# Antibody Fv designs against a halobacterial DUF952 domain-containing protein

Target sequence: MAYIAHILAPADWETFEQTEEYRPASLDEQGFVHCSKLGQIVVVADVAHAHRDEWVLLLLDESRLEAPVRYETNEDGGSSFPHVYGPLTLDAVVDSFDFERDQTGFRLPEGLLNYESVR

Starting Fv, numbered sequentially along each chain: VH: EVQLVESGGGLVKPGGSLRLSCAASGFTFDDYRMSWVRQTPEKRLEWVATIRPKTGTTYFPDSVQGRFTISRDNAKNSLYLQMNSLRAEDTAVYYCAREQRTRFLPGMDSWGQGTTVTVSS VL: DIVMTQTPLSLSVTPGQPASISCKSSQSLLVGKTLNRLNWYLQKPGQSPQLLIYLASNRFSGVPDRFSGSGSGTDFTLKISRVEAEDVGVYYCLQGYKNPLTFGGGTKVEIK

Predicted starting complex, target first:
């Protein structure tokens, strides 16, 4: 069972919870949703999410996603990242966490330790 | 095991101030939202304040907005409630409570034993 | 503010008999299809409140299976299938749907 992660604004999570479907701008503009492996979460947050201090971290079960998942490299010789080619659906969300930046940066939530082996 | 221990309650005159403290142990304190909830002499439970884990963003009901301040010191695993301009209706037992926003355990899942604040002439 | 109304205000129950407590909210607490942001708490005499049921129907860790929660939207029920002496106290519902967080007025359960 492979877990992947997505970071989104709290308001987008509220909408996602209510509508049960998540379609970010990247889906329309690039054709996919940006996700990360669990080991990539903090690096992704530091690079792309440092403009806000308050986020939601979603843990997704890749096998429950209806859309294809492709592991693609954003740059030559770099690590691959999971890209979901379609909207996220709520039944793929295994858990969600407050994900906040303080003066020492982002840090993985304690509850994520419950999800073994992929770490 | 999760432990939350409140202190600082007492008798204070109307218009006075009081600072409550809560010492936390047994969990990673800065992963959790923390709240104060009070219980009136009539046994009503009222939410008083919440503070986010790391950003320190705070939330209050209208009844205490502008009079109460909630703060935390993550290095000391401590939560505080500064109460100013106290009124007779602020008389209550004040509980420190832990809250985490996850799909499994929303809301306040651990409570301290409470500290009593009496506002009286 | 969301008003939470509990009924009855008190119950006197013969040991071993069932009890049922109602909690009604002034607006729906349902998010999506299944997530009702309604918790139940028990405050035993001389103690602080303790979480029994979260998200309307899930028992918190260590809570006996004689406690069950049900309902959706605006109408919620806590049932105790066979009341025991340690179940006495005041039961509160709490909505976690939006600020300000609000509790029901409480239901006192006593043994006859």

All structures here are computer models, and every binding outcome is a prediction drawn from them rather than a measurement.

## Trial 1: heavy-chain T57N, light-chain L30N and G32S

Once these edits are made, binding is expected to fall sharply relative to the starting design. Heavy-chain Thr57 hydrogen-bonds to target Glu54, while light-chain Leu30 and Gly32 only graze the target around Gln18. The variant cannot be placed reliably, so its contacts are unknown. The starting Fv remains the working design.

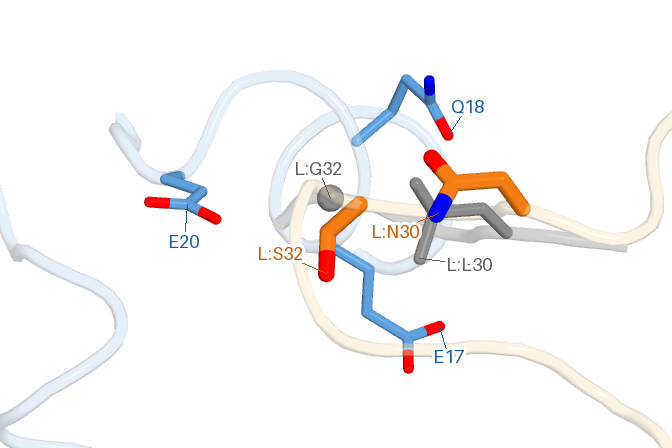
Light-chain G32S and L30N laid onto the earlier pose near target Glu17, Gln18 and Glu20, with old side chains gray, new ones orange and target residues blue. Here and below, any dashes link polar atoms that lie close in one sampled model; the description keeps to bonds found in a majority of the models.

## Trial 2: light-chain G32N

Introduced alone, G32N is a large predicted setback for binding and is dropped. Light-chain Gly32 lies lightly against target Glu17, Gln18 and Glu20, and with asparagine the model finds no dependable pose. This spot may lack room for a side chain, or the loop may need a backbone shape that glycine adopts most easily.

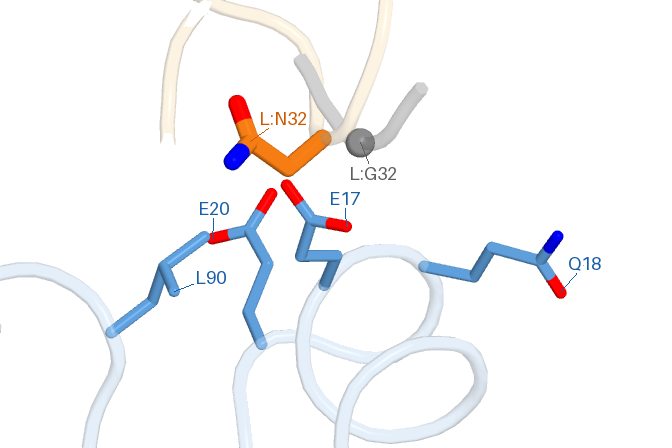
Light-chain G32N with target Glu17, Gln18, Glu20 and Leu90.

## Trial 3: heavy-chain D31Q and K54R, light-chain N99T

Judged against the working design, this variant's predicted hold is firmer, and all three edits are carried forward. Heavy-chain Gln31 keeps the packing on target Pro109 and Glu110, removes the like-charge pairing with Glu110, and adds a hydrogen bond to the Leu108 backbone.

Heavy-chain Arg54 retains lysine's contacts with target Glu100. It adds a salt bridge to target Asp102, hydrogen bonds to Thr104 and the Gly105 backbone, and packing on Arg107, despite their shared charge. Arginine's broad guanidinium group can serve several acceptors at once, which plausibly suits this loop. Light-chain position 99 makes no lasting contact either way. The gain cannot be assigned to one edit.

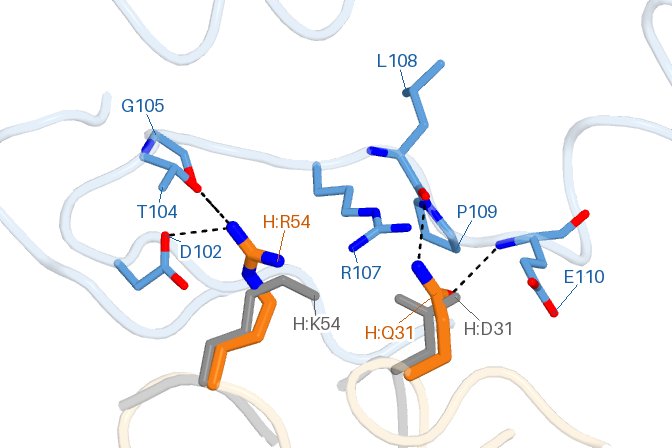
Heavy-chain K54R and D31Q with target Asp102, Thr104, Gly105 and Arg107 through Glu110.

## Trial 4: heavy-chain Q31D and R54K, light-chain K33R

Predicted binding after these edits is much weaker, so they are discarded. The heavy-chain reversions restore the acid beside target Glu110 and give up the bonds to target Asp102, Thr104, Gly105 and Leu108. Light-chain Arg33 gains a salt bridge to target Glu20, but the set still loses. This supports the heavy-chain Gln31 and Arg54 pair, though K33R could share the blame.

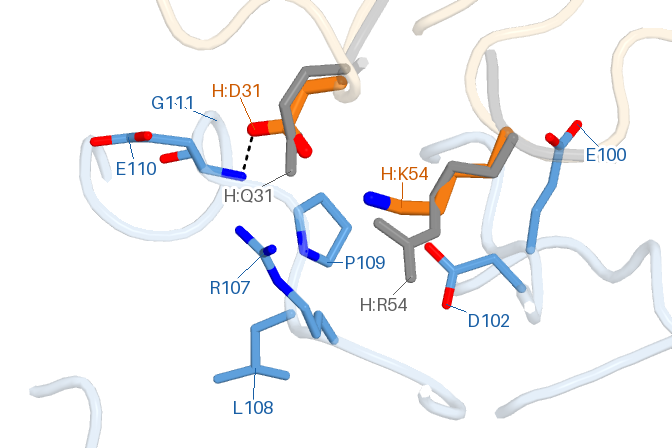
Heavy-chain R54K and Q31D with target Glu100, Asp102 and Arg107 through Gly111.

## Trial 5: heavy-chain D30E, R52H and F104E

This variant loses a great deal of predicted affinity and is set aside. In the working design, heavy-chain Asp30 pairs with target Arg107, and heavy-chain Arg52 bridges target Glu54, Asp98 and Glu100. Heavy-chain Phe104 rests on target Val94 and Asp95. The variant's pose is uncertain, but a short, mostly neutral histidine probably cannot satisfy the acidic cluster, and glutamate near target Asp95 may be repelled.

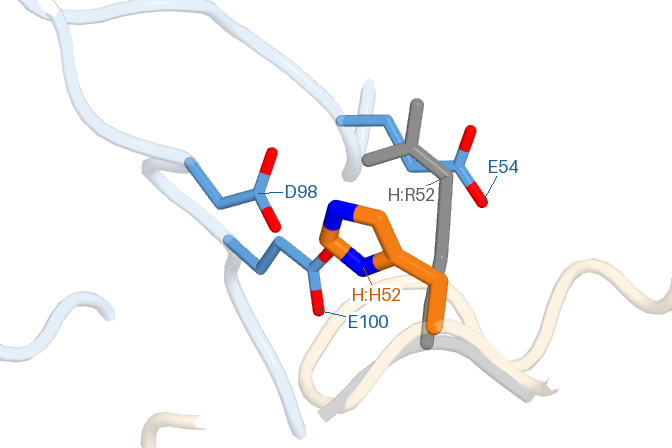
Heavy-chain R52H laid onto the earlier pose with target Glu54, Asp98 and Glu100.

## Trial 6: heavy-chain T28K and T57N, light-chain V31H

With these edits, binding is expected to decrease steeply, and the working design stands. They replace heavy-chain Thr28 and Thr57, which hydrogen-bond to target Glu110 and Glu54 respectively, and light-chain Val31, which lies against target Glu17. No trustworthy complex emerges. T57N also appears in trial 1, which makes it a suspect, but it is never tested alone.

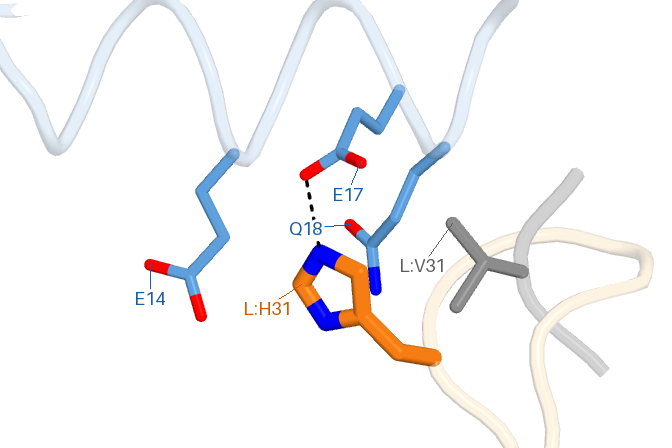
Light-chain V31H with target Glu14, Glu17 and Gln18.

## Trial 7: heavy-chain D30S, T55F and R103K

Together these edits are a major setback for modelled binding and are not kept. Serine removes the charge that pairs heavy-chain Asp30 with target Arg107. Phenylalanine puts a bulky ring where heavy-chain Thr55 hydrogen-bonds to target Glu54. Lysine keeps the charge of heavy-chain Arg103, but may not reproduce both its salt bridge to target Glu17 and its packing on Trp13 and Leu90. These are inferences, since the variant has no reliable pose.

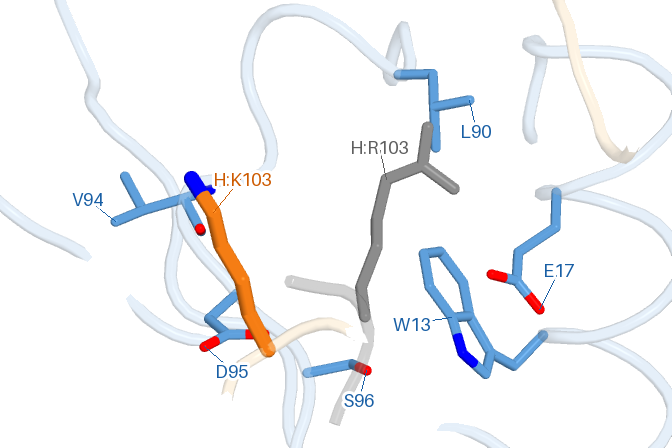
Heavy-chain R103K laid onto the earlier pose with target Trp13, Glu17, Leu90 and Val94 through Ser96.

## Trial 8: heavy-chain E99Q and R101H, light-chain A56V

Compared with the working design, this variant's computed grip is firmer, and it becomes the new working design. Heavy-chain Arg101 only brushes target Ser96 and Asp98, whereas histidine settles against Asp98. Heavy-chain Thr28 loses its packing on target Glu110. Neither heavy-chain position 99 nor light-chain position 56 touches the target steadily. Removing a glutamate may help against such an acidic surface, but the contacts explain the gain only partly.

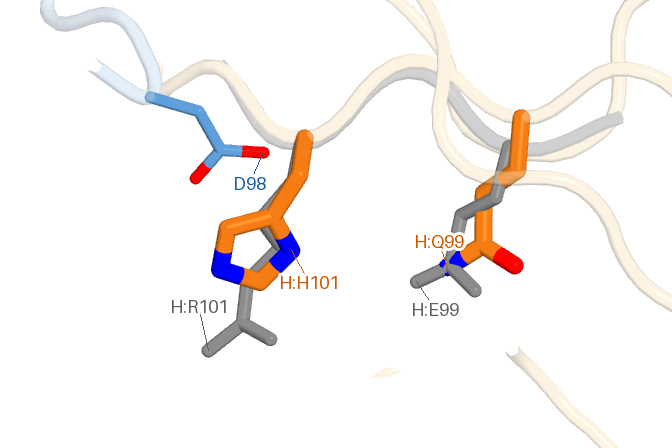
Heavy-chain R101H and E99Q with target Asp98.

## Trial 9: heavy-chain R33Y and R54G, light-chain R37K

Binding after these edits is predicted to be far weaker, and none is retained. Heavy-chain Arg33 and Arg54 form salt bridges with target Asp98 and Asp102 respectively, and light-chain Arg37 forms one with target Glu17. Tyrosine and glycine cannot supply the charge, and lysine has less reach. The model cannot settle on a complex, plausibly because several anchors change together.

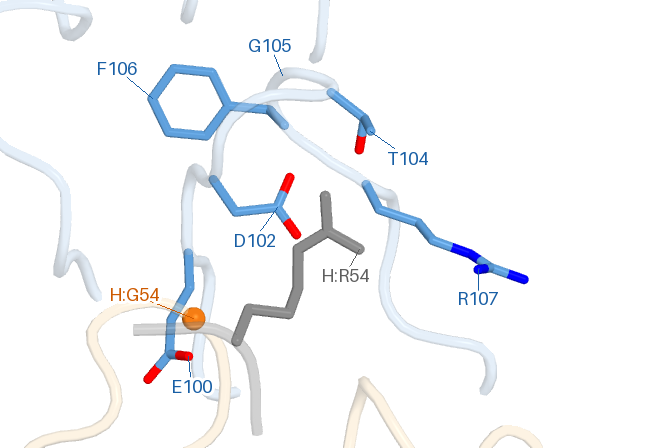
Heavy-chain R54G laid onto the earlier pose with target Glu100, Asp102 and Thr104 through Arg107.

## Trial 10: heavy-chain P53G and T55I, light-chain G32L

The variant is predicted to lose much of its affinity, leaving the working design unchanged. Heavy-chain Gly53 gives up most of proline's contact with target Glu100. Heavy-chain Ile55 still lies against target Glu54 and Glu100 but loses threonine's hydrogen bonds. Light-chain Leu32 reaches target Leu90, while glycine's backbone bond to target Gln18 disappears.

Elsewhere, heavy-chain Arg103 loses target Trp13 and Glu17, and heavy-chain Asp30 approaches the like-charged target Asp102. New hydrogen bonds from heavy-chain Thr102 to target Asp95 and Ser96 apparently do not compensate.

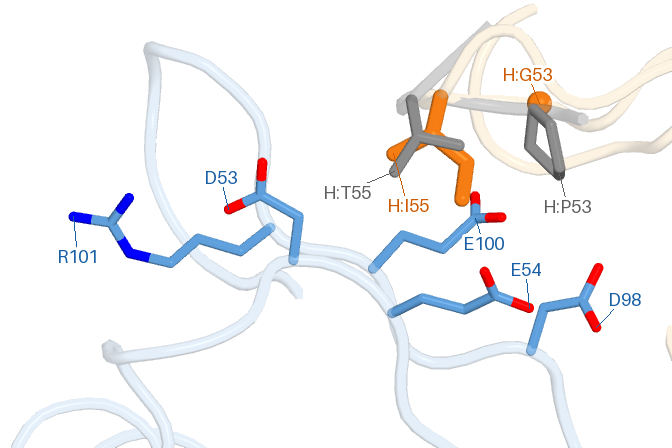
Heavy-chain T55I and P53G with target Asp53, Glu54, Asp98, Glu100 and Arg101.

## Trial 11: heavy-chain D30Q, light-chain G32F and Y97F

Once these edits are in place, binding is expected to drop heavily, so they are left out. Glutamine cannot form heavy-chain Asp30's salt bridge with target Arg107. Phenylalanine may crowd the site where light-chain Gly32 bonds to target Gln18, and Y97F removes a hydroxyl near that same glutamine. The pose is too uncertain to separate these effects.

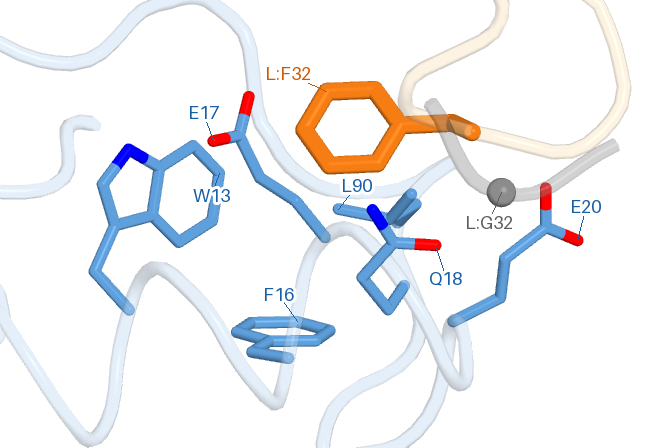
Light-chain G32F laid onto the earlier pose with target Trp13, Phe16, Glu17, Gln18, Glu20 and Leu90.

## Trial 12: heavy-chain F104V, light-chain T34I and L35R

Introduced together, these edits are roughly neutral for predicted binding and are not adopted. Heavy-chain Val104 loses contact with target Val94 but keeps the packing and backbone hydrogen bond at Asp95, which heavy-chain Arg103 now also leans on. Light-chain positions 34 and 35 lose only faint contacts with target Glu20 and Glu17. The aromatic ring therefore seems dispensable, at least in this combination.

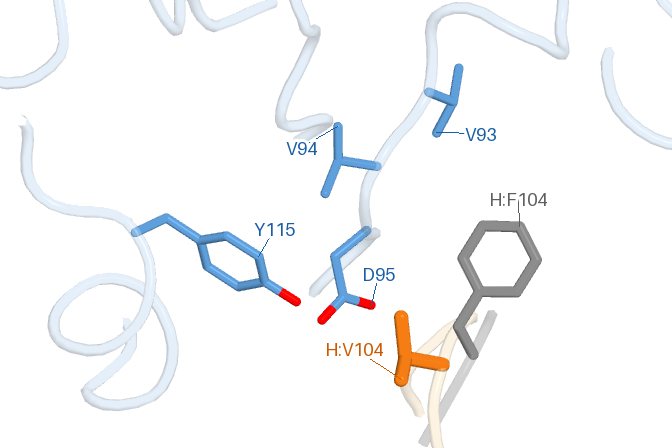
Heavy-chain F104V with target Val93, Val94, Asp95 and Tyr115.

## Trial 13: heavy-chain R52K, R54N and R103S

Against the working design, this variant's modelled hold is far looser, and it is discarded. Heavy-chain Lys52 keeps the salt bridge to target Glu54 but not those to Asp98 and Glu100. Heavy-chain Asn54 touches only target Glu100. Heavy-chain Ser103 hydrogen-bonds to target Ser96 but no longer reaches Trp13, Glu17 or Leu90. Shorter side chains seem unable to span the groups that these arginines link.

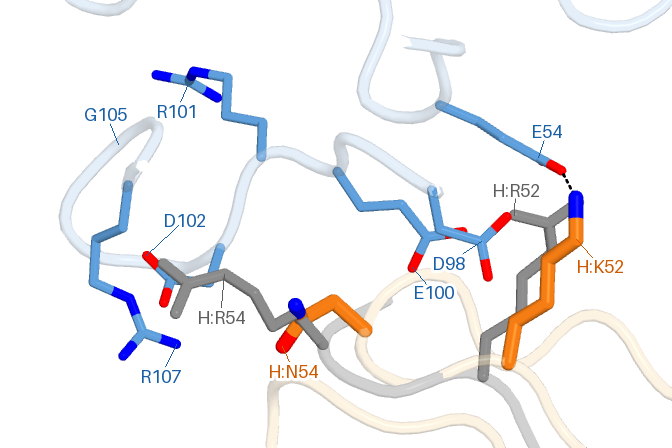
Heavy-chain R54N and R52K with target Glu54, Asp98, Glu100, Asp102, Gly105 and Arg107.

## Trial 14: heavy-chain D30N, P53D and T102S

Computed binding after these edits is much weaker, and the working design stays. D30N neutralizes the partner of target Arg107, P53D introduces an acid where proline meets target Glu100, and T102S trims a side chain resting on target Phe97. Charge mismatch is a plausible cause, though no credible pose is available to check it.

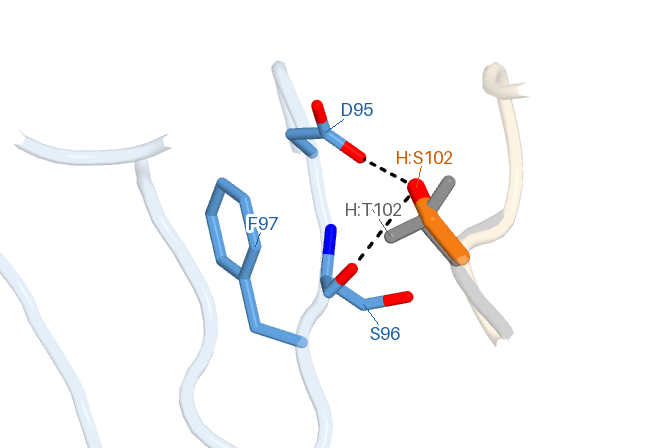
Heavy-chain T102S with target Asp95, Ser96 and Phe97.

## Trial 15: light-chain G96L

The G96L variant gains predicted affinity, and the edit joins the working design. Neither glycine nor leucine makes a persistent target contact here, so the contacts do not explain the result. Leucine might steady CDR-L3 or fill space between the antibody's loops.

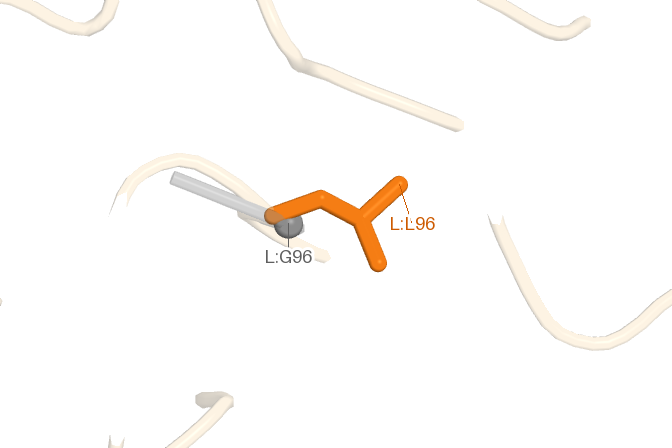
Light-chain G96L, with no target residue close enough to draw.

## Trial 16: heavy-chain R54Y and T55S, light-chain L29V

With these edits, binding is expected to decrease greatly, and they are not carried forward. Heavy-chain Tyr54 preserves the packing and hydrogen-bonds to target Arg107, but loses the Asp102 salt bridge and the bonds to Thr104 and Gly105. Heavy-chain Ser55 keeps threonine's hydrogen bonds but no longer packs against target Asp53 or Glu100. Light-chain position 29 remains without steady contact. Bulk probably cannot replace arginine's charge and donors, although T55S may contribute.

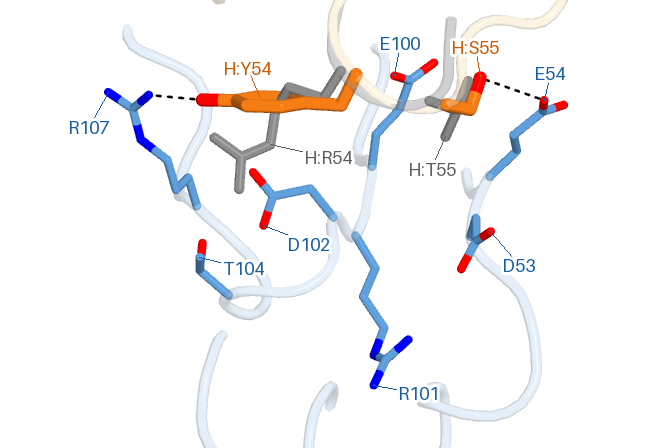
Heavy-chain R54Y and T55S with target Asp53, Glu54, Glu100, Asp102, Thr104 and Arg107.

## The resulting design

The best design comes from trial 15: VH: EVQLVESGGGLVKPGGSLRLSCAASGFTFDQYRMSWVRQTPEKRLEWVATIRPRTGTTYFPDSVQGRFTISRDNAKNSLYLQMNSLRAEDTAVYYCARQQHTRFLPGMDSWGQGTTVTVSS VL: DIVMTQTPLSLSVTPGQPASISCKSSQSLLVGKTLNRLNWYLQKPGQSPQLLIYLVSNRFSGVPDRFSGSGSGTDFTLKISRVEAEDVGVYYCLQLYKTPLTFGGGTKVEIK

It carries heavy-chain D31Q, K54R, E99Q and R101H, and light-chain A56V, G96L and N99T. It is predicted to bind far better than the starting Fv, with a confidently modelled interface.

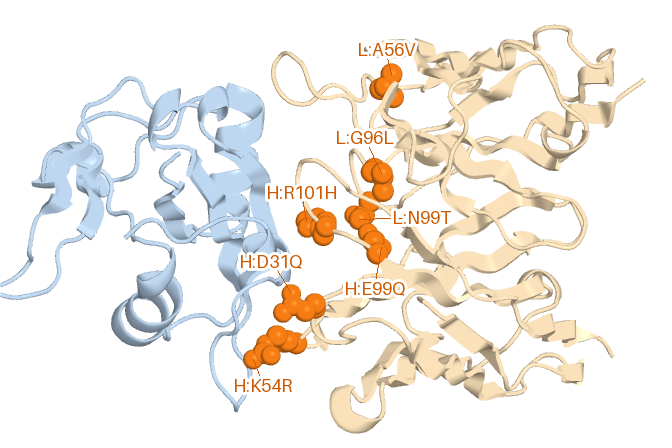
The whole final complex, with the target pale blue, the binder pale orange and side chains that differ from the start as orange spheres.

## What this target wants from a binder

The predictions favor arginines placed against the target's acids, though most evidence comes from combined edits. Heavy-chain Arg33, Arg52 and Arg54 cover target Glu54, Asp98, Glu100 and Asp102, while heavy-chain Arg103 and light-chain Arg37 meet target Glu17. Heavy-chain Asp30 supplies the opposite charge for target Arg107.

Around these, the models favor neutral polar side chains: heavy-chain Thr28 and Gln31 at target Glu110, heavy-chain Thr55 and Thr57 at target Glu54, and heavy-chain His101 at target Asp98. Heavy-chain Pro53 and Thr102 provide packing, and heavy-chain position 104 appears to accept either phenylalanine or valine. In the light chain, glycine is preferred at position 32 and leucine at position 96.

The changes to avoid, on these predictions, are shortening or neutralizing the bridging arginines, replacing heavy-chain Asp30 or the threonines at target Glu54, putting acids beside target acids, and adding a side chain at light-chain position 32.